Engineer: The surface this nanobody covers is a patch of loops and helix ends on an RCK N-terminal domain-containing protein from Bacillota.

The target sequence is: MEKSQEFILVSAPNKAGEEFIRQLIFKRISFVAIANNRVEQERLHELGCTNMILIDTRDEQTWIIPEFPVSKVFLFESSLNLCCRYLRICRTWTTESIYVITHSSNPRLIYKGLGADVVLHTNHHQVSFLISSIVS

The starting binder, our first reference, is: QVQLQESGGGLVQAGGSLRLSCAASGISISGLRLAWYRQTPGKQRERIAIIYSNGKAFYVDSVKGRFTISRDDAKNTMYLQMNSLIPEDTAVYYCNLGAYIGGIFRKFWGRGTQVTVSS

Predicted complex (target, then binder):
């Protein structure tokens, strides 16, 4: 049976992203995690993620459109280059908002130009307010 | 520049059908993902259908089986076929696309077309 439910996507290569995922799991909010390699996939699995997409951001053949409609996307920055690659990929999967959560002084305008709707500077203790953007 | 123009809205009795069109100018829709949104007074716009460049389409539950999104890249137009309309479908319908222009991602919206379904 084909599901019609939209799913949010989360890339969580850092501690703030892991905390966001813990809060999603605690609140029973459905999501799909994105892993860039098998090491990240295993870490997310240990965190409790049951739905994941494994892609290689450097191999376009792995950028297959998901089998579900994508709603909002939350990208937790680990590096500028990886986050930019995620932006280019995820922008093709959704017309909805893409959030980039950064720990650094990296240029906000670069992310906005690549298609981020919201760029936030935060740490892993301040991710709970992002939950309200999902439920509203 | 880039413009999206919806057409095909109007007043229709419940159980009827309408076909919406969204004509794009200033950009080719080939290779882009395209969506229909709708908005009722006092509520946020909601995406009701999306179609990808490969023709794969998704729908929200409230319209699945009744609405069909399609695209004609040669005519630079997308469509929404709406069948078995009910009063709850009354809304302003918007077409939407996003594209990179000069390396910068831009979102574009049409002005909207009113659909009113009477009982």
């Amino acid at each position: 049976m084909e599901k019609s439910q939209e799913f949010i996507l989360v890339s969580a290569p850092n501690k703030a992203g892991e905390e966001f995922i813990r809060q999603l799991i605690f609140k029973r909010i459905s999501f799909v995690a994105i892993a860039n390699n098998r090491v990240e996939q295993e870490r997310l699995h240990e965190l409790g993620c049951t739905n994941m997409i494994l892609i290689d951001t450097r191999d376009e053949q792995t950028w297959i459109i998901p089998e579900f409609p994508v709603s909002k996307v939350f990208l937790f920055e680990s590096s500028l280059n990886l986050c930019c690659r995620y932006l280019r990929i995820c922008r093709t999967w959704t017309t909805e908002s893409i959030y980039v959560i950064t720990h650094s002084s990296n240029p906000r305008l670069i992310y906005k130009g690549l298609g981020a709707d919201v760029v936030l500077h935060t740490n892993h203790h301040q991710v709970s307010f992002l939950i309200s953007s999902i439920v509203s | 520049q880039v413009q999206l123009q919806e057409s095909g809205g109007g007043l229709v009795q419940a159980g009827g059908s309408l076909r919406l069109s969204c004509a794009a100018s200033g950009i080719s829709i080939s290779g882009l993902r395209l969506a229909w949104y709708r908005q009722t007074p006092g509520k946020q716009r909601e995406r009701i259908a999306i179609i990808y460049s490969n023709g794969k389409a998704f729908y929200v539950d409230s319209v699945k089986g009744r609405f069909t999104i399609s695209r004609d890249d040669a005519k630079n137009t997308m469509y929404l076929q709406m069948n078995s309309l009910i009063p709850e479908d009354t809304a302003v319908y918007y077409c939407n696309l996003g594209a990179y222009i000069g390396g910068i991602f831009r979102k574009f919206w049409g002005r909207g077309t009113q659909v009113t379904v009477s009982s």

Analyst: All structures and binding outcomes here are computed, not measured. Numbering runs sequentially along each chain, without an antibody scheme. Edited residues are the binder's, and their partners are the target's.

Engineer: Phe58 rests on Glu67, Phe68 and Pro69, Tyr100 on Leu114, Ile104 on Gly113, and Phe105 on Arg91 and Gly115. Is F58Y+Y100E+I104L+F105Q expected to keep, gain or lose binding?

Analyst: Likely to lose much of it. No reliable pose emerges. Losing two CDR3 rings may be responsible, but no edit is isolated.

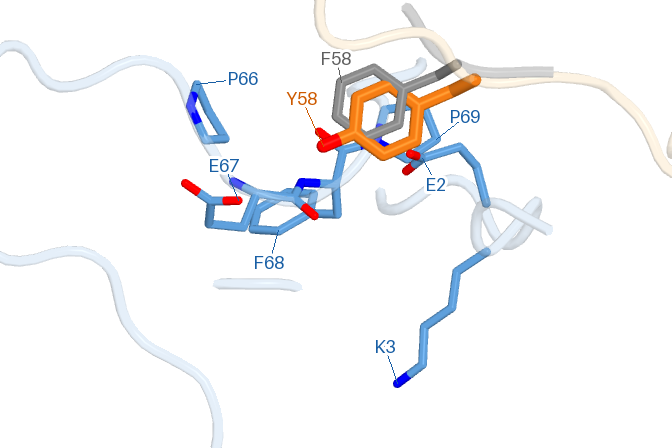
F58Y near target Glu67, Phe68 and Pro69, with old side chains gray, new ones orange and target residues blue. Throughout, dashed lines are the polar contacts of just the one model drawn; the text follows the consensus of the predictions, so the two can differ.

Engineer: Tyr52 lies against Ile65 and Trp93, Phe105 covers Arg91, and Lys107 pairs with Asp117. Is Y52I+F105Y+K107Y likely to make the binder stickier?

Analyst: No, likely far less sticky. Its placement is uncertain. Losing Tyr52's hydrogen bond to the Trp93 backbone or Lys107's salt bridge could matter.

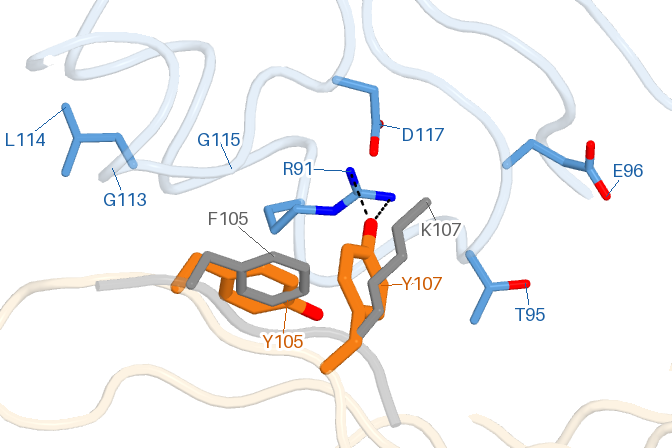
F105Y and K107Y near target Arg91, Thr95 and Asp117.

Engineer: Asn54 grazes Ile65, Phe58 covers Glu67 through Pro69, and Phe105 meets Arg91 and Gly115. Is the binder improved by N54L+F58L+F105A?

Analyst: It appears not; predicted binding worsens sharply. The complex is unresolved, perhaps because two broad rings give way to smaller side chains.

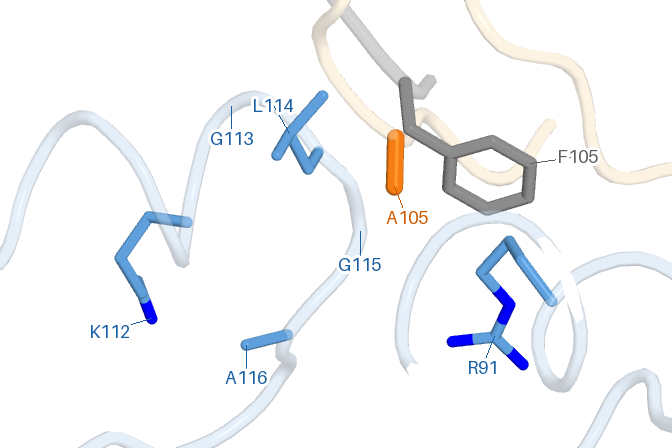
F105A overlaid on the reference pose, near target Arg91 and Gly115.

Engineer: Arg33 hydrogen-bonds to the Arg91 and Thr92 backbone, Lys56 pairs with Glu67, and Tyr59 brushes Ser4. With R33H+K56D+Y59F, does the binder become less sticky?

Analyst: Yes, less sticky in the prediction. His33 retains only the Thr92 bond, Asp56 turns to Met1 and Lys3, and Phe59 meets Glu2. Binder Tyr37 also loses its bond to Thr95, so a looser hold around the threonines may contribute.

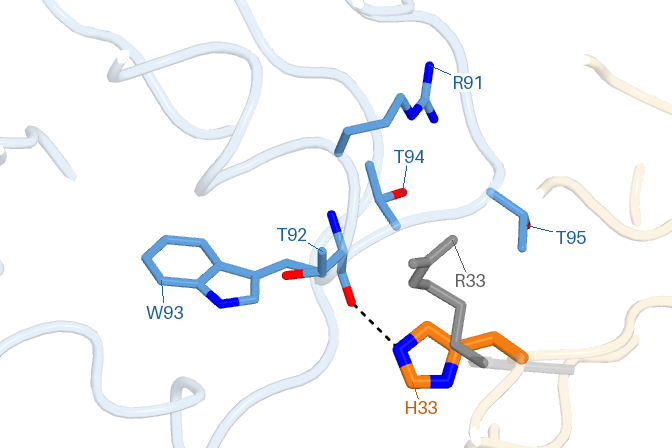
R33H near target Arg91, Thr92 and Thr95.

Engineer: Arg33 also leans on Thr92 and Thr95. Would you call R33W alone a stronger or weaker binder?

Analyst: Stronger, as modelled, and it becomes the reference. Trp33 bonds to the Arg91 and Thr94 backbone and covers Thr92, Thr94 and Thr95, while binder Arg47 gains a salt bridge to Glu96. An uncharged, largely nonpolar side chain probably suits these threonines and avoids repelling Arg91.

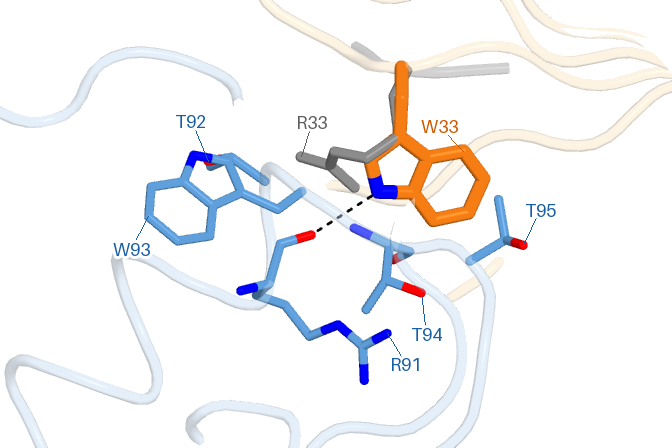
R33W near target Arg91, Thr92, Thr94 and Thr95.

Engineer: Lys56 pairs with Glu67, Tyr100 bonds to the Leu114 backbone, and both Tyr100 and Phe105 touch Arg91. Should K56I+Y100F+F105K keep, gain or lose binding?

Analyst: Likely a large loss, with no dependable pose. Phe100 lacks the bonding hydroxyl, and Lys105 would bring positive charge beside Arg91; either could hurt.

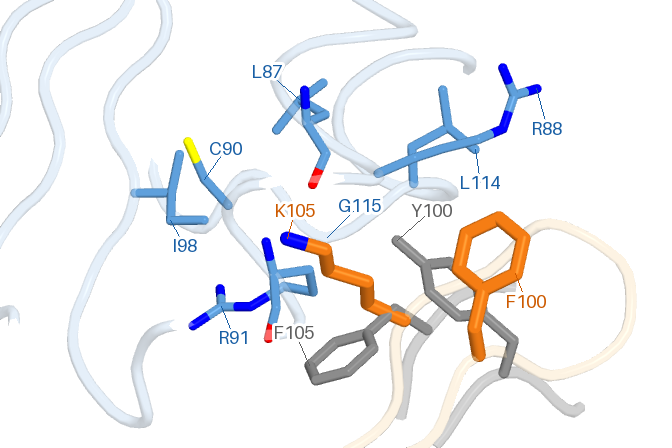
F105K and Y100F overlaid on the reference pose, near target Arg91, Leu114 and Gly115.

Engineer: Trp33 covers the threonines, Lys56 pairs with Glu67, and Phe105 lies on Arg91 and Gly115. Is W33P+K56R+F105Y likely to be stickier?

Analyst: Yes, likely stickier, making it the new reference. Pro33 still touches Thr92 and Thr95, so bulk seems unnecessary there. Arg56 only skims Pro66 and Glu67. Tyr105 keeps its backbone bond to Gly113, reaches Leu114 and hydrogen-bonds to Arg91. That may help, though credit is shared. The earlier loss involving F105Y now points toward Y52I or K107Y.

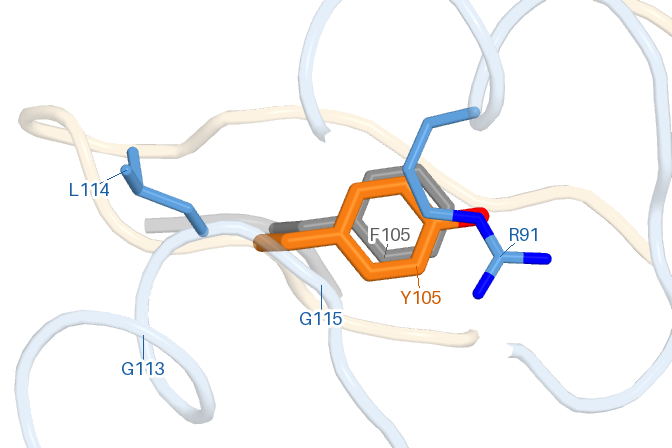
F105Y near target Arg91, Gly113, Leu114 and Gly115.

Engineer: Pro33 touches Thr92 and Thr95, Ala57 has no lasting partner, and Tyr100 bonds to Leu114. Does P33N+A57T+Y100W improve the binder?

Analyst: It appears not; predicted binding falls steeply. Asn33 bonds to the Thr92 backbone, and Thr57 stays free. Trp100 spreads across Arg88, Arg91 and Leu114 without the backbone bond, and Tyr105 loses its bond to Arg91. Wider coverage apparently does not compensate.

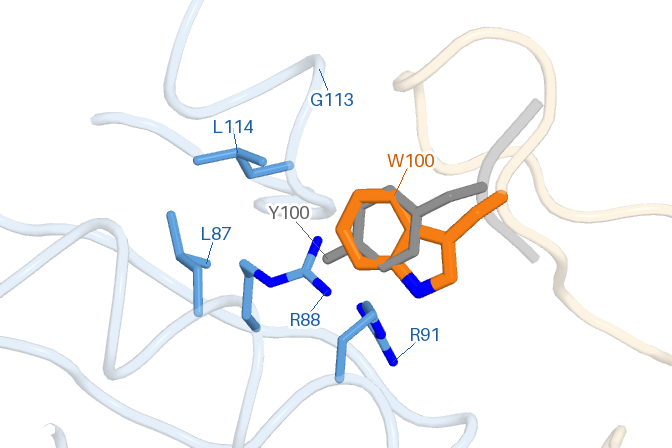
Y100W near target Arg88, Arg91 and Leu114.

Engineer: Tyr52 bonds to the Val70 and Trp93 backbone, Phe58 spans Glu67 through Pro69, and Ile104 touches Gly113. Does Y52L+F58I+I104H make the binder less sticky?

Analyst: Yes, it is predicted to be less sticky. His104 still meets Gly113. Leu52 touches Ile65 and Trp93 but loses both bonds, and Ile58 reaches only Pro69. Aliphatic side chains seem to replace these rings incompletely.

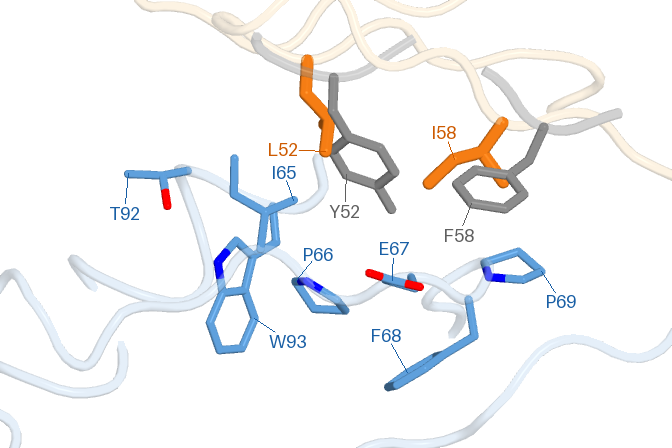
Y52L and F58I near target Ile65, Pro69 and Trp93.

Engineer: Ala35 sits against Thr95, Ser53 grazes Ile65, and Tyr105 holds Arg91. Would A35E+S53M+Y105I bind more strongly or weakly?

Analyst: Much more weakly, by prediction, and without a trustworthy pose. Glu35 may crowd a charge against Thr95, while Ile105 offers Arg91 neither ring nor hydroxyl.

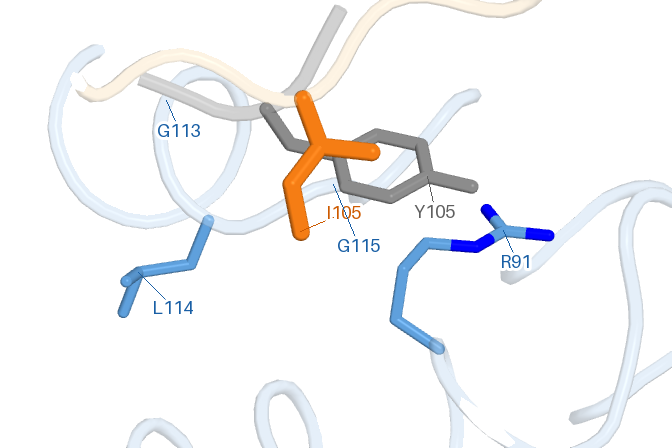
Y105I near target Arg91, Leu114 and Gly115.

Engineer: Ile50 brushes Pro69 and Thr95, Arg56 skims Pro66 and Glu67, and Gly102 and Arg106 lack steady partners. Is I50M+R56G+G102D+R106E expected to keep, gain or lose binding?

Analyst: Likely to gain, so it becomes the reference. Met50 settles against Pro69, while the other three make no lasting contact. Binder Pro33 reaches Trp93, and Tyr52 adds Pro66 and swaps its Trp93 backbone bond for one to Phe68. A snugger CDR2 fit is plausible; contacts reveal no role for the new acids.

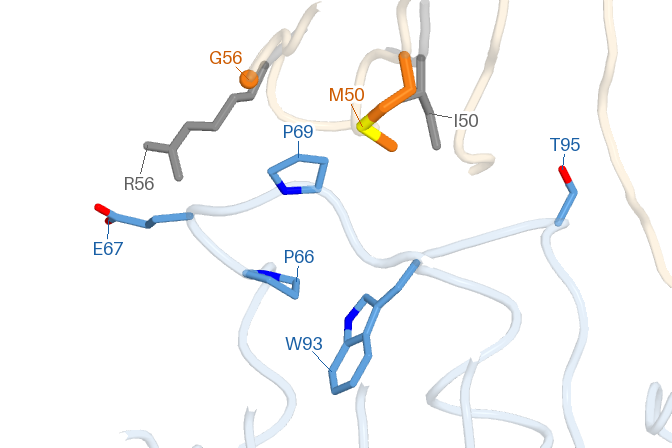
I50M and R56G near target Pro66, Glu67 and Pro69.

Engineer: Tyr59 now has no steady partner. Is Y59N likely to make the binder stickier?

Analyst: No, likely about unchanged, and the reference stays. Asn59 is equally detached, which probably explains it.

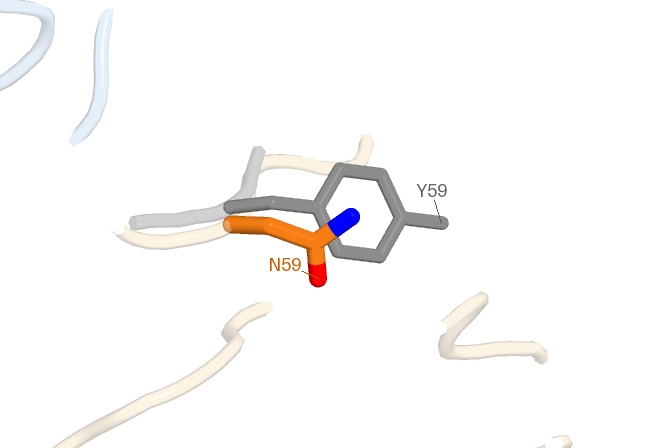
Y59N, with no target residue close enough to draw.

Engineer: Tyr52 bonds to the Phe68 and Val70 backbone, while Tyr100 and Tyr105 flank Arg91. Is the binder improved by Y52D+Y100R+Y105H?

Analyst: It appears not; computed binding is far worse and the pose uncertain. Asp52 would put charge beside nonpolar Ile65 and Trp93, and Arg100 could repel Arg91.

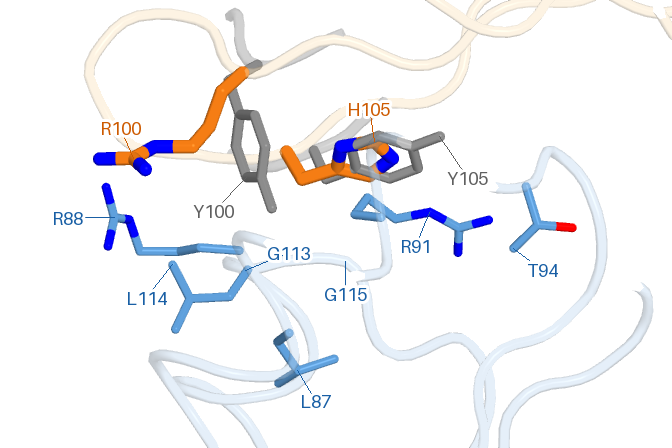
Y105H and Y100R near target Arg88, Arg91 and Leu114.

Engineer: Asn54 touches Ile65, Phe58 covers Glu67 through Pro69, and Tyr100 meets Arg91 and Leu114. With N54I+F58V+Y100I, is the binder less sticky?

Analyst: Yes, it is expected to be far less sticky. Ile54 keeps Ile65, but Val58 touches only Pro69, and Ile100 shifts to Gly113 without the Leu114 bond. The branched side chains probably lack the rings' reach.

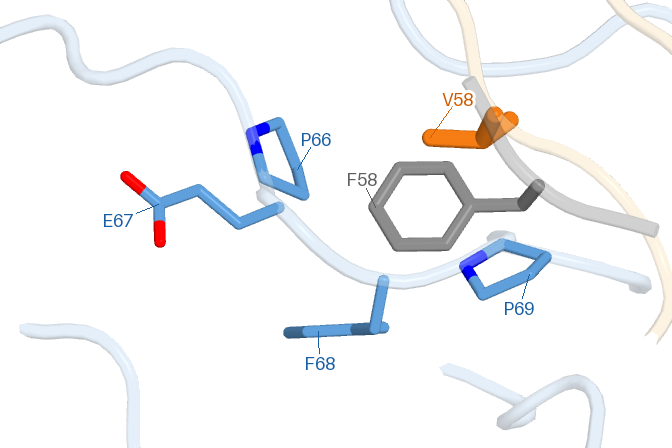
F58V near target Glu67, Phe68 and Pro69.

Engineer: Pro33 rests on Thr92 and Trp93, Tyr52 on Ile65, Pro66 and Trp93, and Leu97 and Gly98 graze Thr95. Would P33G+Y52H+L97V+G98P be stronger or weaker?

Analyst: Much weaker in the prediction, with no convincing pose. Gly33 removes nonpolar surface, His52 may fall short of tyrosine's backbone partners, and Pro98 could distort CDR3.

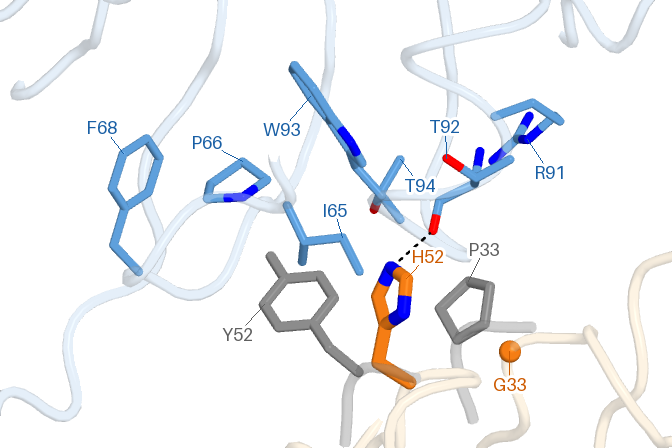
Y52H and P33G near target Ile65, Thr92 and Trp93.

Engineer: Which design is best overall?

Analyst: The one carrying R33P+I50M+K56G+G102D+F105Y+R106E relative to the start. It is predicted to bind far better, with a confidently modelled interface.

Its sequence is: QVQLQESGGGLVQAGGSLRLSCAASGISISGLPLAWYRQTPGKQRERIAMIYSNGGAFYVDSVKGRFTISRDDAKNTMYLQMNSLIPEDTAVYYCNLGAYIDGIYEKFWGRGTQVTVSS

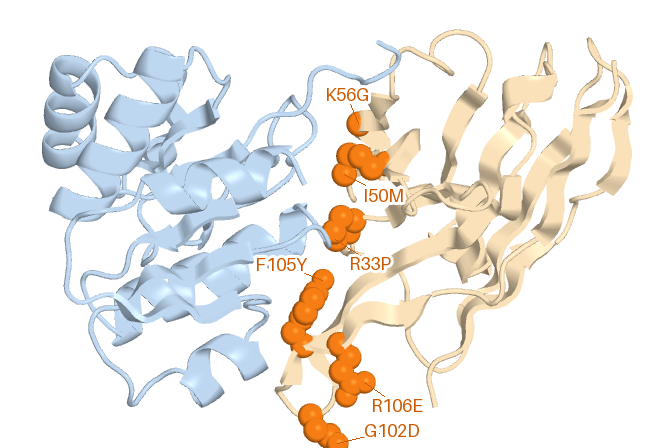
The final complex, target pale blue and binder pale orange, with side chains that differ from the start as orange spheres.

Engineer: What does this target want from a binder?

Analyst: The predictions favor four aromatic anchors: binder Tyr52 between Ile65 and Trp93, bonding to loop backbone; Phe58 across Glu67 through Pro69; Tyr100 bonding to Leu114's backbone; and tyrosine or phenylalanine at 105 against Arg91. They also favor proline or tryptophan at 33 beside Thr92, and accommodate methionine at 50 against Pro69. Binder Arg47 and Lys107 keep salt bridges to Glu6 and Asp117, whereas position 56 needs none and position 59 tolerates change.

The changes to avoid are smaller, aliphatic or charged replacements for the anchors, and losing Tyr100's hydroxyl. Those edits always came with others, so their individual costs remain inferences.